Mutating a nanobody against a thioesterase

The nanobody covers a patch of the thioesterase made of beta strands and neighboring loops. The strands offer mostly small or aliphatic side chains and a stretch of backbone open to hydrogen bonding, while the loops add prolines and charged residues. All structures and binding effects described here are computed, and none is measured.

Target sequence: MDIDVRFRDIDALGHVNNAVYATYIEQARTRYFREVLDIDISQSSNVLASISIDFRRPVELSDDRVTVTVDLAELGRSSVTMAHEVRVGDAVVAEAEATIVSLDPDTGKPTPIPEDHRAAMESYHDV

Starting nanobody: QVQLVESGGGLVQPGGSLRLSCAASGFTISKNIMTWVRQAPGKGPEWIATIFQTGLLVYADSTKGRFTISRDNAKNTLYLQMTSLKPEDTALYYCARIDLRSDSDDGIDYRGPGTQVTVSS

Computed backbone of the complex, before any changes:
Amino acid sequence: MDIDVRFRDIDALGHVNNAVYATYIEQARTRYFREVLDIDISQSSNVLASISIDFRRPVELSDDRVTVTVDLAELGRSSVTMAHEVRVGDAVVAEAEATIVSLDPDTGKPTPIPEDHRAAMESYHDV
Amino acid sequence: QVQLVESGGGLVQPGGSLRLSCAASGFTISKNIMTWVRQAPGKGPEWIATIFQTGLLVYADSTKGRFTISRDNAKNTLYLQMTSLKPEDTALYYCARIDLRSDSDDGIDYRGPGTQVTVSS
Repeated sequence: MDIDVRFRDIDALGHVNNAVYATYIEQARTRYFREVLDIDISQSSNVLASISIDFRRPVELSDDRVTVTVDLAELGRSSVTMAHEVRVGDAVVAEAEATIVSLDPDTGKPTPIPEDHRAAMESYHDV
Repeated sequence: QVQLVESGGGLVQPGGSLRLSCAASGFTISKNIMTWVRQAPGKGPEWIATIFQTGLLVYADSTKGRFTISRDNAKNTLYLQMTSLKPEDTALYYCARIDLRSDSDDGIDYRGPGTQVTVSS
């Protein structure tokens, strides 16, 4: 997924603020959920349980855009762990792992990923 | 060795308040999904409040607005602040660590022995 680097993303040092990388990854995840799972994440009971980001190179406004990849690192009973690369062209500028949990909206209890969503993710990632 | 020890329960009048504590050892609470669960006599367990590694809080509808989960990472301790207590809140309250890789239906890989809360006139 290609994401434009915006002037508002840039800190006083001329680099994309580290916190903004999480918003790029969130945009890619939101698109992934809509396109692969046919769900509007704003109306779903999925939550981000954890995220880790390893920053390799700064990104500047002149880089114009980044590409965020979405890969399946682990598919559990009630959770999915996605691996991400943030790229400028072919260069990896950050790596991330994010764990999303399916919850019961009334209790907050983890619930199994629906079988059609599991199958869709497995088919998309050829696993 | 993983250990969870709850405290702060007791007898309280309706409308009262209590603060439960859950002291953790053998692991870091801020790096894990932690939850408070209650079980009333003759009823199934009820998840009431969960805190995720990101700091996201999720509450059950039955206690939303009255109960607040929090943690003190320096003390490795989980808290449940309960207010506006009702007789229906009478239960054994325990904290639990959630491991999403667990084969269990609820993901609980460790729980404490619990602390009794009794709300009565």

Residues are numbered sequentially along each chain, without an antibody numbering scheme. In the starting model, the binder's CDR2 lies against the strands. Its F52 rests on target V47, A49, V101 and L103, its Q53 and T54 pair with the backbone of target A49, and its L56 touches target V47. In CDR3, binder L100 meets target S79, V101 and P110, and binder D105 forms a salt bridge with target R77. In the framework, binder W47 leans on target K109 and P110, and binder D61 sits near the like charge of target D106.

1. L57I leaves predicted binding essentially unchanged. This CDR2 position has no lasting contact with the target as either leucine or isoleucine, so moving the branch point probably matters little to the interface. The starting design is retained.

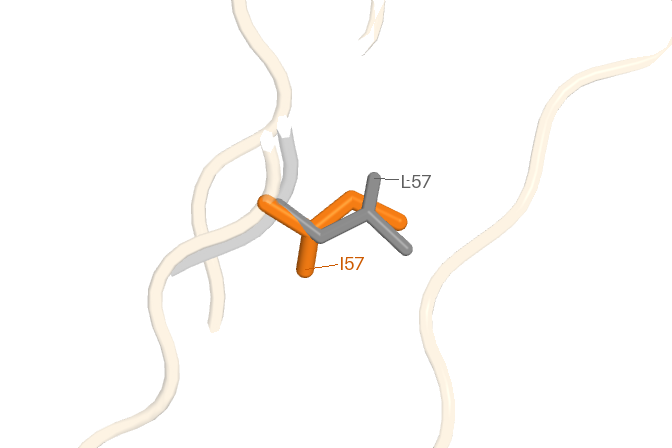
Binder mutation L57I, with the old side chain in gray and the new one in orange; target residues, blue in the close-ups, are too distant to appear here. Only one of the repeated predictions is pictured each time, with dashes for its possible hydrogen bonds; the text goes by what most predictions agree on, which may be fewer bonds.

2. T54Q is disfavored by the calculation. In CDR2, the threonine fits against target L48, A49 and S50, hydrogen bonding to the L48 backbone through its side chain and to the A49 backbone through its own. The glutamine variant cannot be placed reliably, so its contacts are unknown. A longer side chain plausibly overshoots a bond that suits a short hydroxyl, and T54 stays.

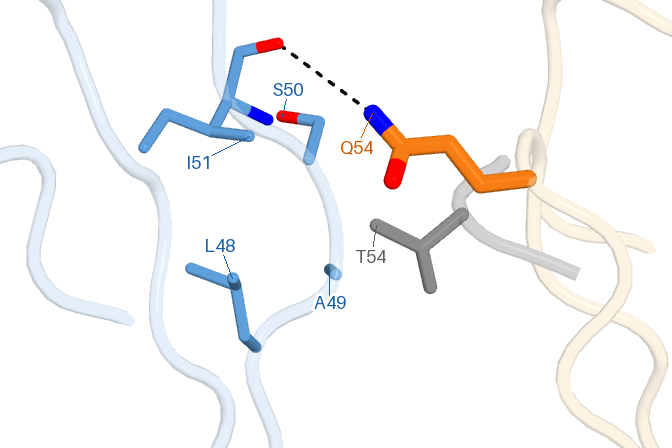
Binder mutation T54Q with target L48, A49, S50 and I51.

3. The predicted effect of Q53K is neutral. The CDR2 glutamine makes a backbone hydrogen bond with target A49 and lies against A49 and S50, whereas lysine keeps only the S50 contact. The contacts do not explain why this loss costs so little. The mutation is not carried forward.

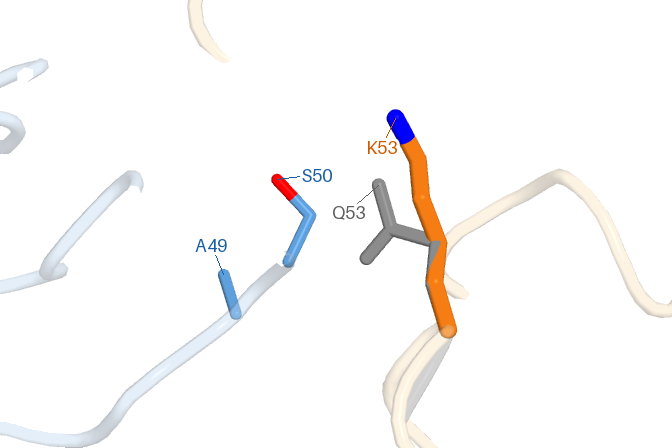
Binder mutation Q53K beside target A49 and S50.

4. T28A scores level with the starting design. Neither threonine nor alanine at this CDR1 position holds a contact with the target, which is consistent with a side chain that can be trimmed at little cost. T28 is kept.

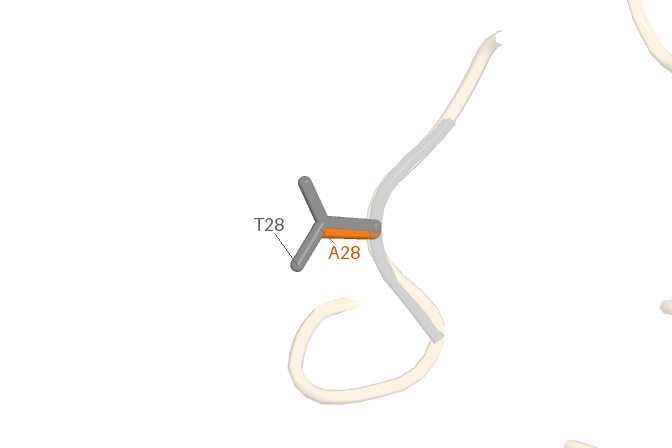
Binder mutation T28A, with no target residue near enough to draw.

5. Q53I is neither favored nor disfavored by the calculation. Isoleucine preserves the backbone bond with target A49 and the contact with target S50, but no longer nestles against A49. Elsewhere, binder D105 loses its salt bridge with target R77. These shifts add up to no clear difference, and the starting design remains the best design so far.

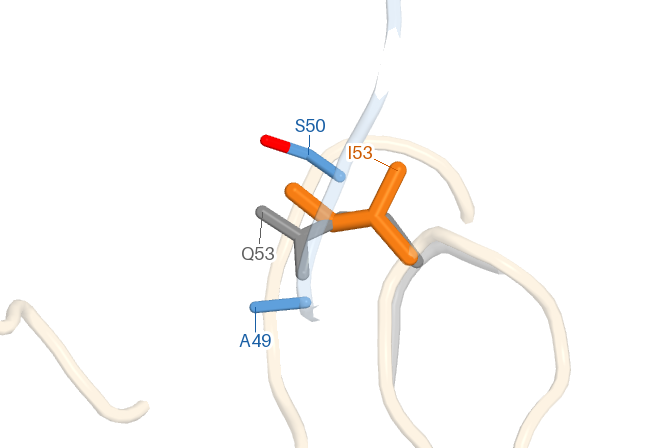
Binder mutation Q53I with target A49 and S50.

6. G107P is predicted to strengthen binding. This CDR3 position makes no persistent target contact before or after, although binder V58 now settles against target G108. Proline restricts the backbone far more than glycine does, so the benefit may be indirect, coming from a loop held closer to its bound shape. The variant becomes the best design so far.

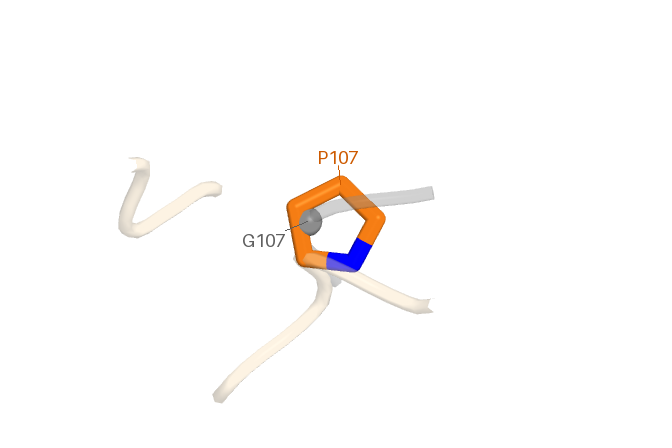
Binder mutation G107P, with no target residue within drawing range.

7. D103E has a positive predicted effect. The CDR3 aspartate only grazes target R77, while the glutamate hydrogen bonds to that arginine through its backbone. The charge is unchanged and no new salt bridge appears, so the longer side chain may help by letting the loop sit more comfortably beside the arginine. D103E joins G107P in the best design so far.

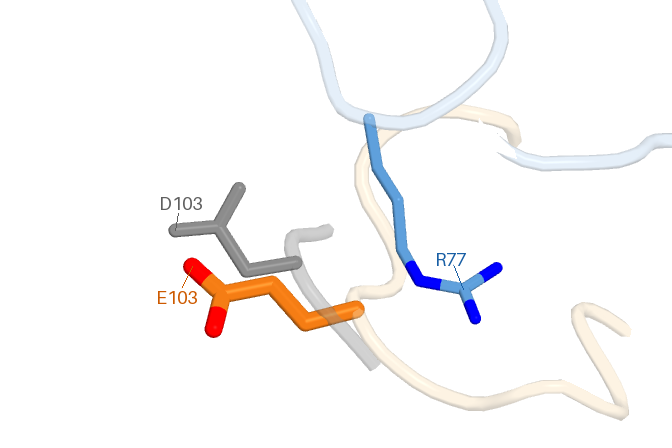
Binder mutation D103E next to target R77.

8. By the score, I33V is inferior to the best design so far. The CDR1 isoleucine brushes target A49, and valine, one carbon smaller, loses that touch. Binder L100 also leaves target P110. A new bond from the L100 backbone to target S79 and a salt bridge between binder R101 and target E74 do not compensate. Isoleucine may help support the surrounding hydrophobic contacts, and it is retained.

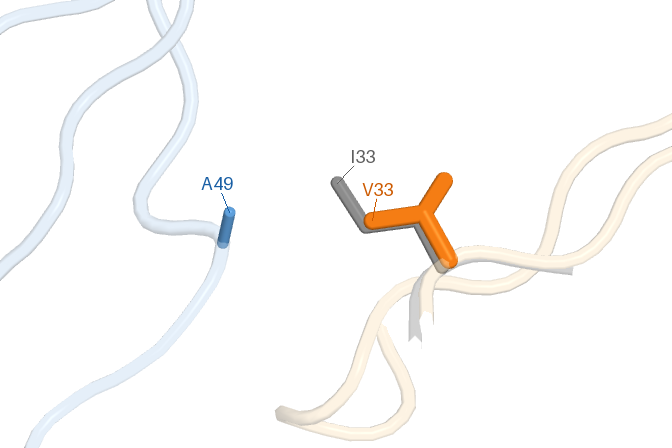
Binder mutation I33V near target A49.

9. S104D makes no appreciable difference to predicted binding. The CDR3 serine has only a marginal contact with target R77, and the aspartate hydrogen bonds to it through the binder backbone. With binder E103 and D105 on either side, a third acidic group may have little to add. The mutation is set aside.

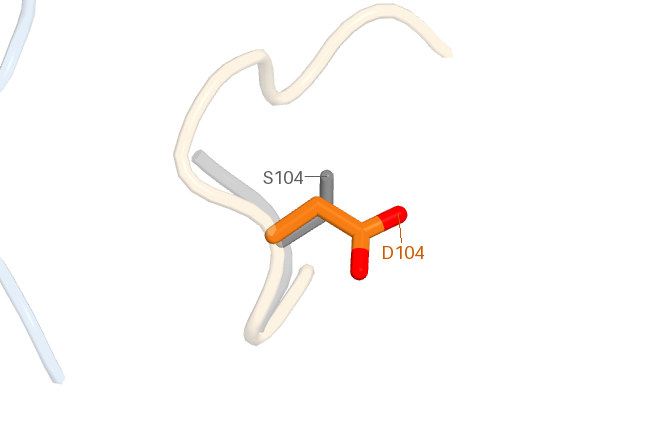
Binder mutation S104D, with no target residue close enough to be shown.

10. Q53T is predicted to weaken binding. Threonine keeps the backbone pairing with target A49 and adds a side-chain bond to the same backbone, but gives up glutamine's packing against target A49 and S50. Next door, binder T54 loses both its backbone bond and its packing with A49. That disturbance seems to outweigh contacts gained between binder F52 and target V101 and between binder D61 and target D106. Q53 stays.

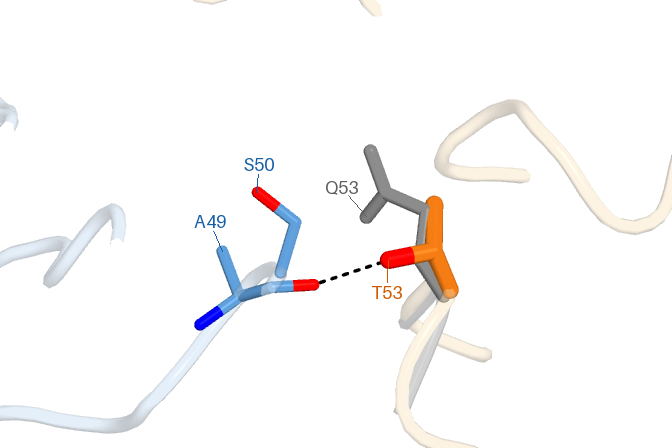
Binder mutation Q53T alongside target A49 and S50.

11. The calculation disfavors Q53L. Leucine holds the backbone bond with target A49 and still touches target S50, but lacks glutamine's close fit against A49. Isoleucine shows the same local pattern without a penalty in trial 5, albeit in the starting design, so these contacts alone do not account for the result. The mutation is dropped.

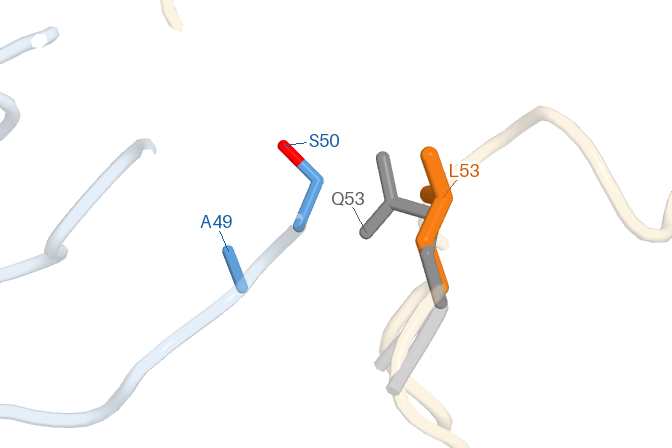
Binder mutation Q53L with target A49 and S50.

12. P107L is on a par with the best design so far by the score. Leucine rests on target P110, which the proline only skims. However, binder L100 loses its own contact with P110, and the salt bridge from binder D105 to target R77 gives way to one from binder R101 to target E74. The gains and losses appear to cancel, and proline is kept.

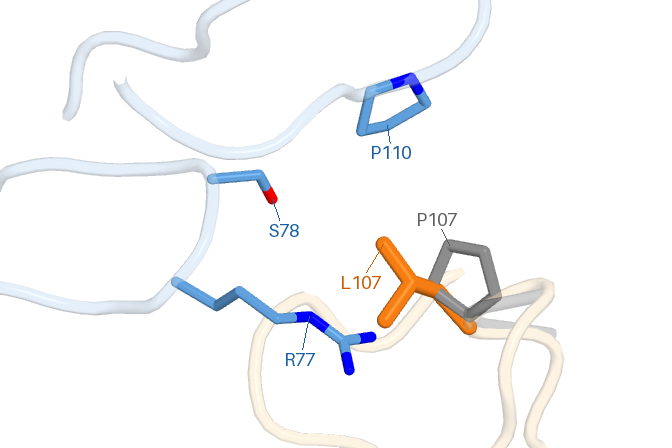
Binder mutation P107L with target R77, S78 and P110.

13. With L56W, predicted binding stays about the same. Tryptophan lies against target V47, as the CDR2 leucine does, while nearby binder V58 loses contact with target L103. The larger ring finds no additional partner, suggesting that extra hydrophobic bulk has little use here. The mutation is not adopted.

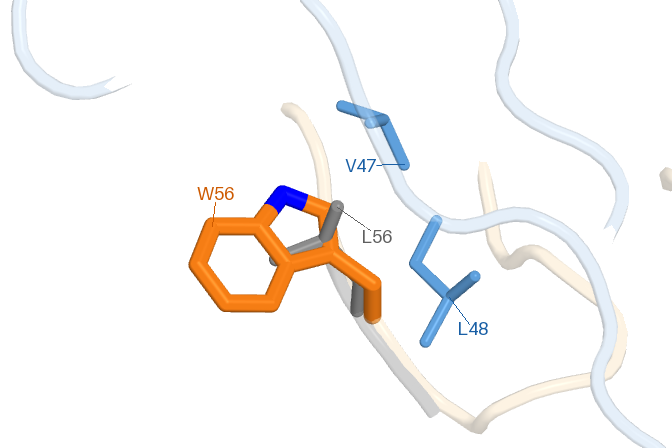
Binder mutation L56W beside target V47 and L48.

14. The predicted effect of L100S is strongly negative. The CDR3 leucine spans target V101 and P110, linking a strand and a loop, whereas serine reaches only V101. A small polar side chain probably leaves this nonpolar surface poorly covered. The salt bridge between binder R101 and target E74 appears again but does not rescue the variant, so L100 remains.

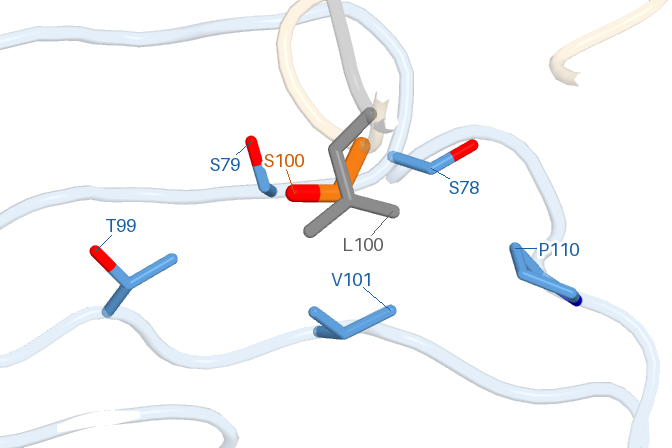
Binder mutation L100S among target S78, S79, T99, V101 and P110.

15. L56N is favored by the calculation. Asparagine maintains leucine's contact with target V47 and adds a side-chain hydrogen bond to the backbone of target L48, although binder F52 slips off target L103. Given the neutral result for tryptophan, a likely reading is that this position gains more from a polar partner for the strand backbone than from size. The best design so far now carries L56N, D103E and G107P.

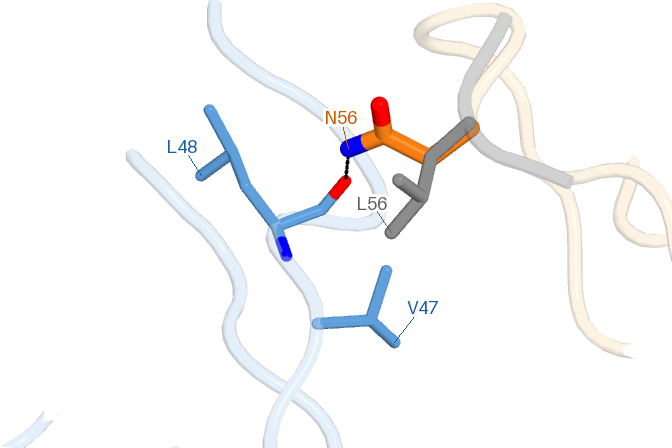
Binder mutation L56N with target V47 and L48.

16. I33R is far inferior by the score. Isoleucine makes only light contact with target A49, and the arginine variant yields no trustworthy bound arrangement from which to read contacts. A long, charged side chain is probably hard to accommodate beside this nonpolar patch. Together with the valine result, this suggests a need for a hydrophobic residue of about isoleucine's size, and I33 is kept.

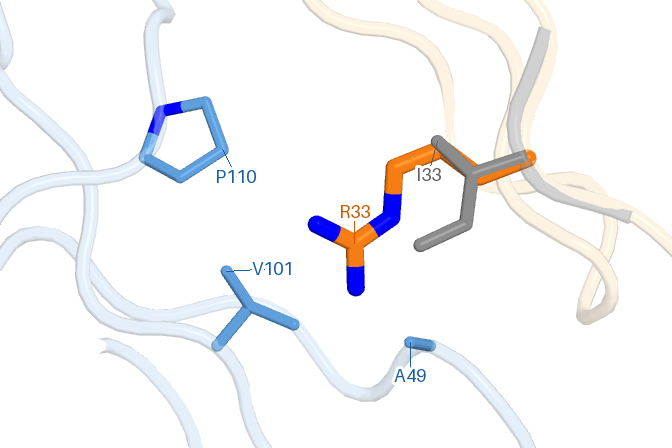
Binder mutation I33R, laid onto the earlier design's pose, with target A49, V101 and P110.

17. F52I is predicted to weaken binding greatly. The CDR2 phenylalanine covers target V47, A49 and V101, and with isoleucine the binder's placement becomes too uncertain to interpret. Hydrophobicity alone appears insufficient, perhaps because a smaller, branched side chain cannot span the three residues as a flat ring does. F52 is retained.

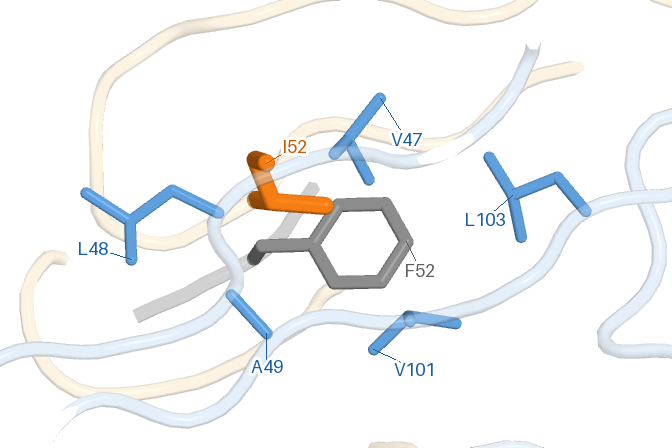
Binder mutation F52I with target V47, L48, A49, V101 and L103.

18. I29L has a negligible predicted effect. Neither isomer at this CDR1 position engages the target consistently, so the swap likely leaves the interface undisturbed. It is not carried forward.

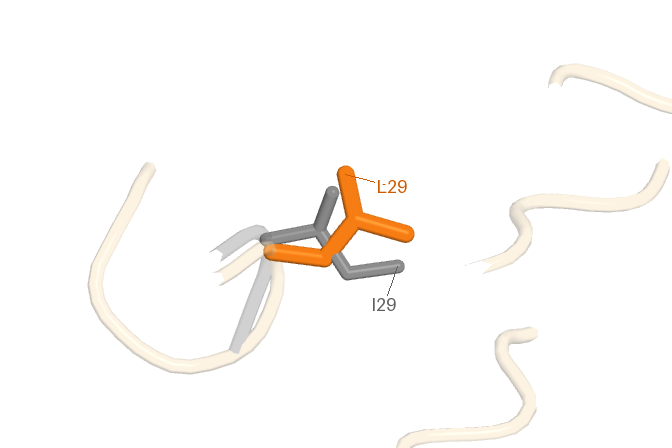
Binder mutation I29L, with no target residue near enough to appear.

The best design overall is the one from trial 15, combining L56N, D103E and G107P. It is far superior to the starting nanobody by the score, and its interface is predicted with moderate confidence.

Final nanobody: QVQLVESGGGLVQPGGSLRLSCAASGFTISKNIMTWVRQAPGKGPEWIATIFQTGNLVYADSTKGRFTISRDNAKNTLYLQMTSLKPEDTALYYCARIDLRSESDDPIDYRGPGTQVTVSS

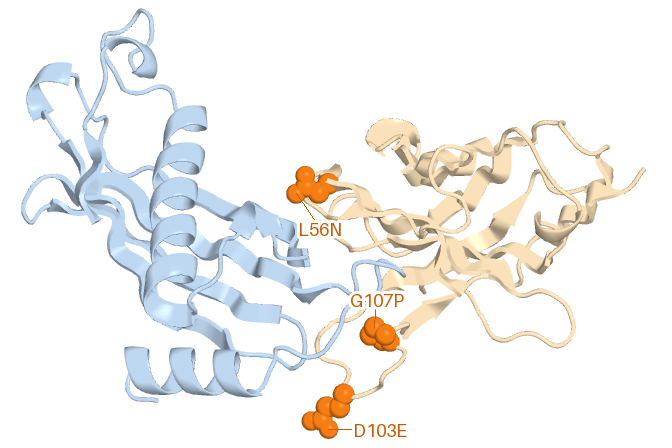
The final complex, with the target in pale blue, the binder in pale orange and the side chains that differ from the start as orange spheres.

Against this target, the predictions favor a binder that covers the nonpolar side chains of the strands and hydrogen bonds to their backbone. The cover comes from an aromatic ring at binder position 52, over target V47, A49 and V101, and a leucine at binder position 100, across target V101 and P110, with isoleucine preferred at binder position 33. The backbone around target L48 and A49 is best served, among the residues tried, by binder Q53, T54 and N56, the last two using short polar side chains.

At the target's loops, the predictions favor a CDR3 with glutamate at 103 and proline at 107, where leucine does about as well. In the final model, target R77 is held by the backbone of binder S104 and a salt bridge from binder D105. Binder W47 lies on target K109 and P110, and binder V58 on target L103 and G108, though no trial tests W47, V58 or D105.

The changes the predictions most disfavor are removing the ring at binder position 52, making position 100 small and polar, and putting arginine at 33. Valine at 33, glutamine at 54, and threonine or leucine at 53 are also best avoided. Extra bulk at 56, another acid at 104 and modest swaps at the noncontacting positions 28, 29 and 57 bring no predicted gain.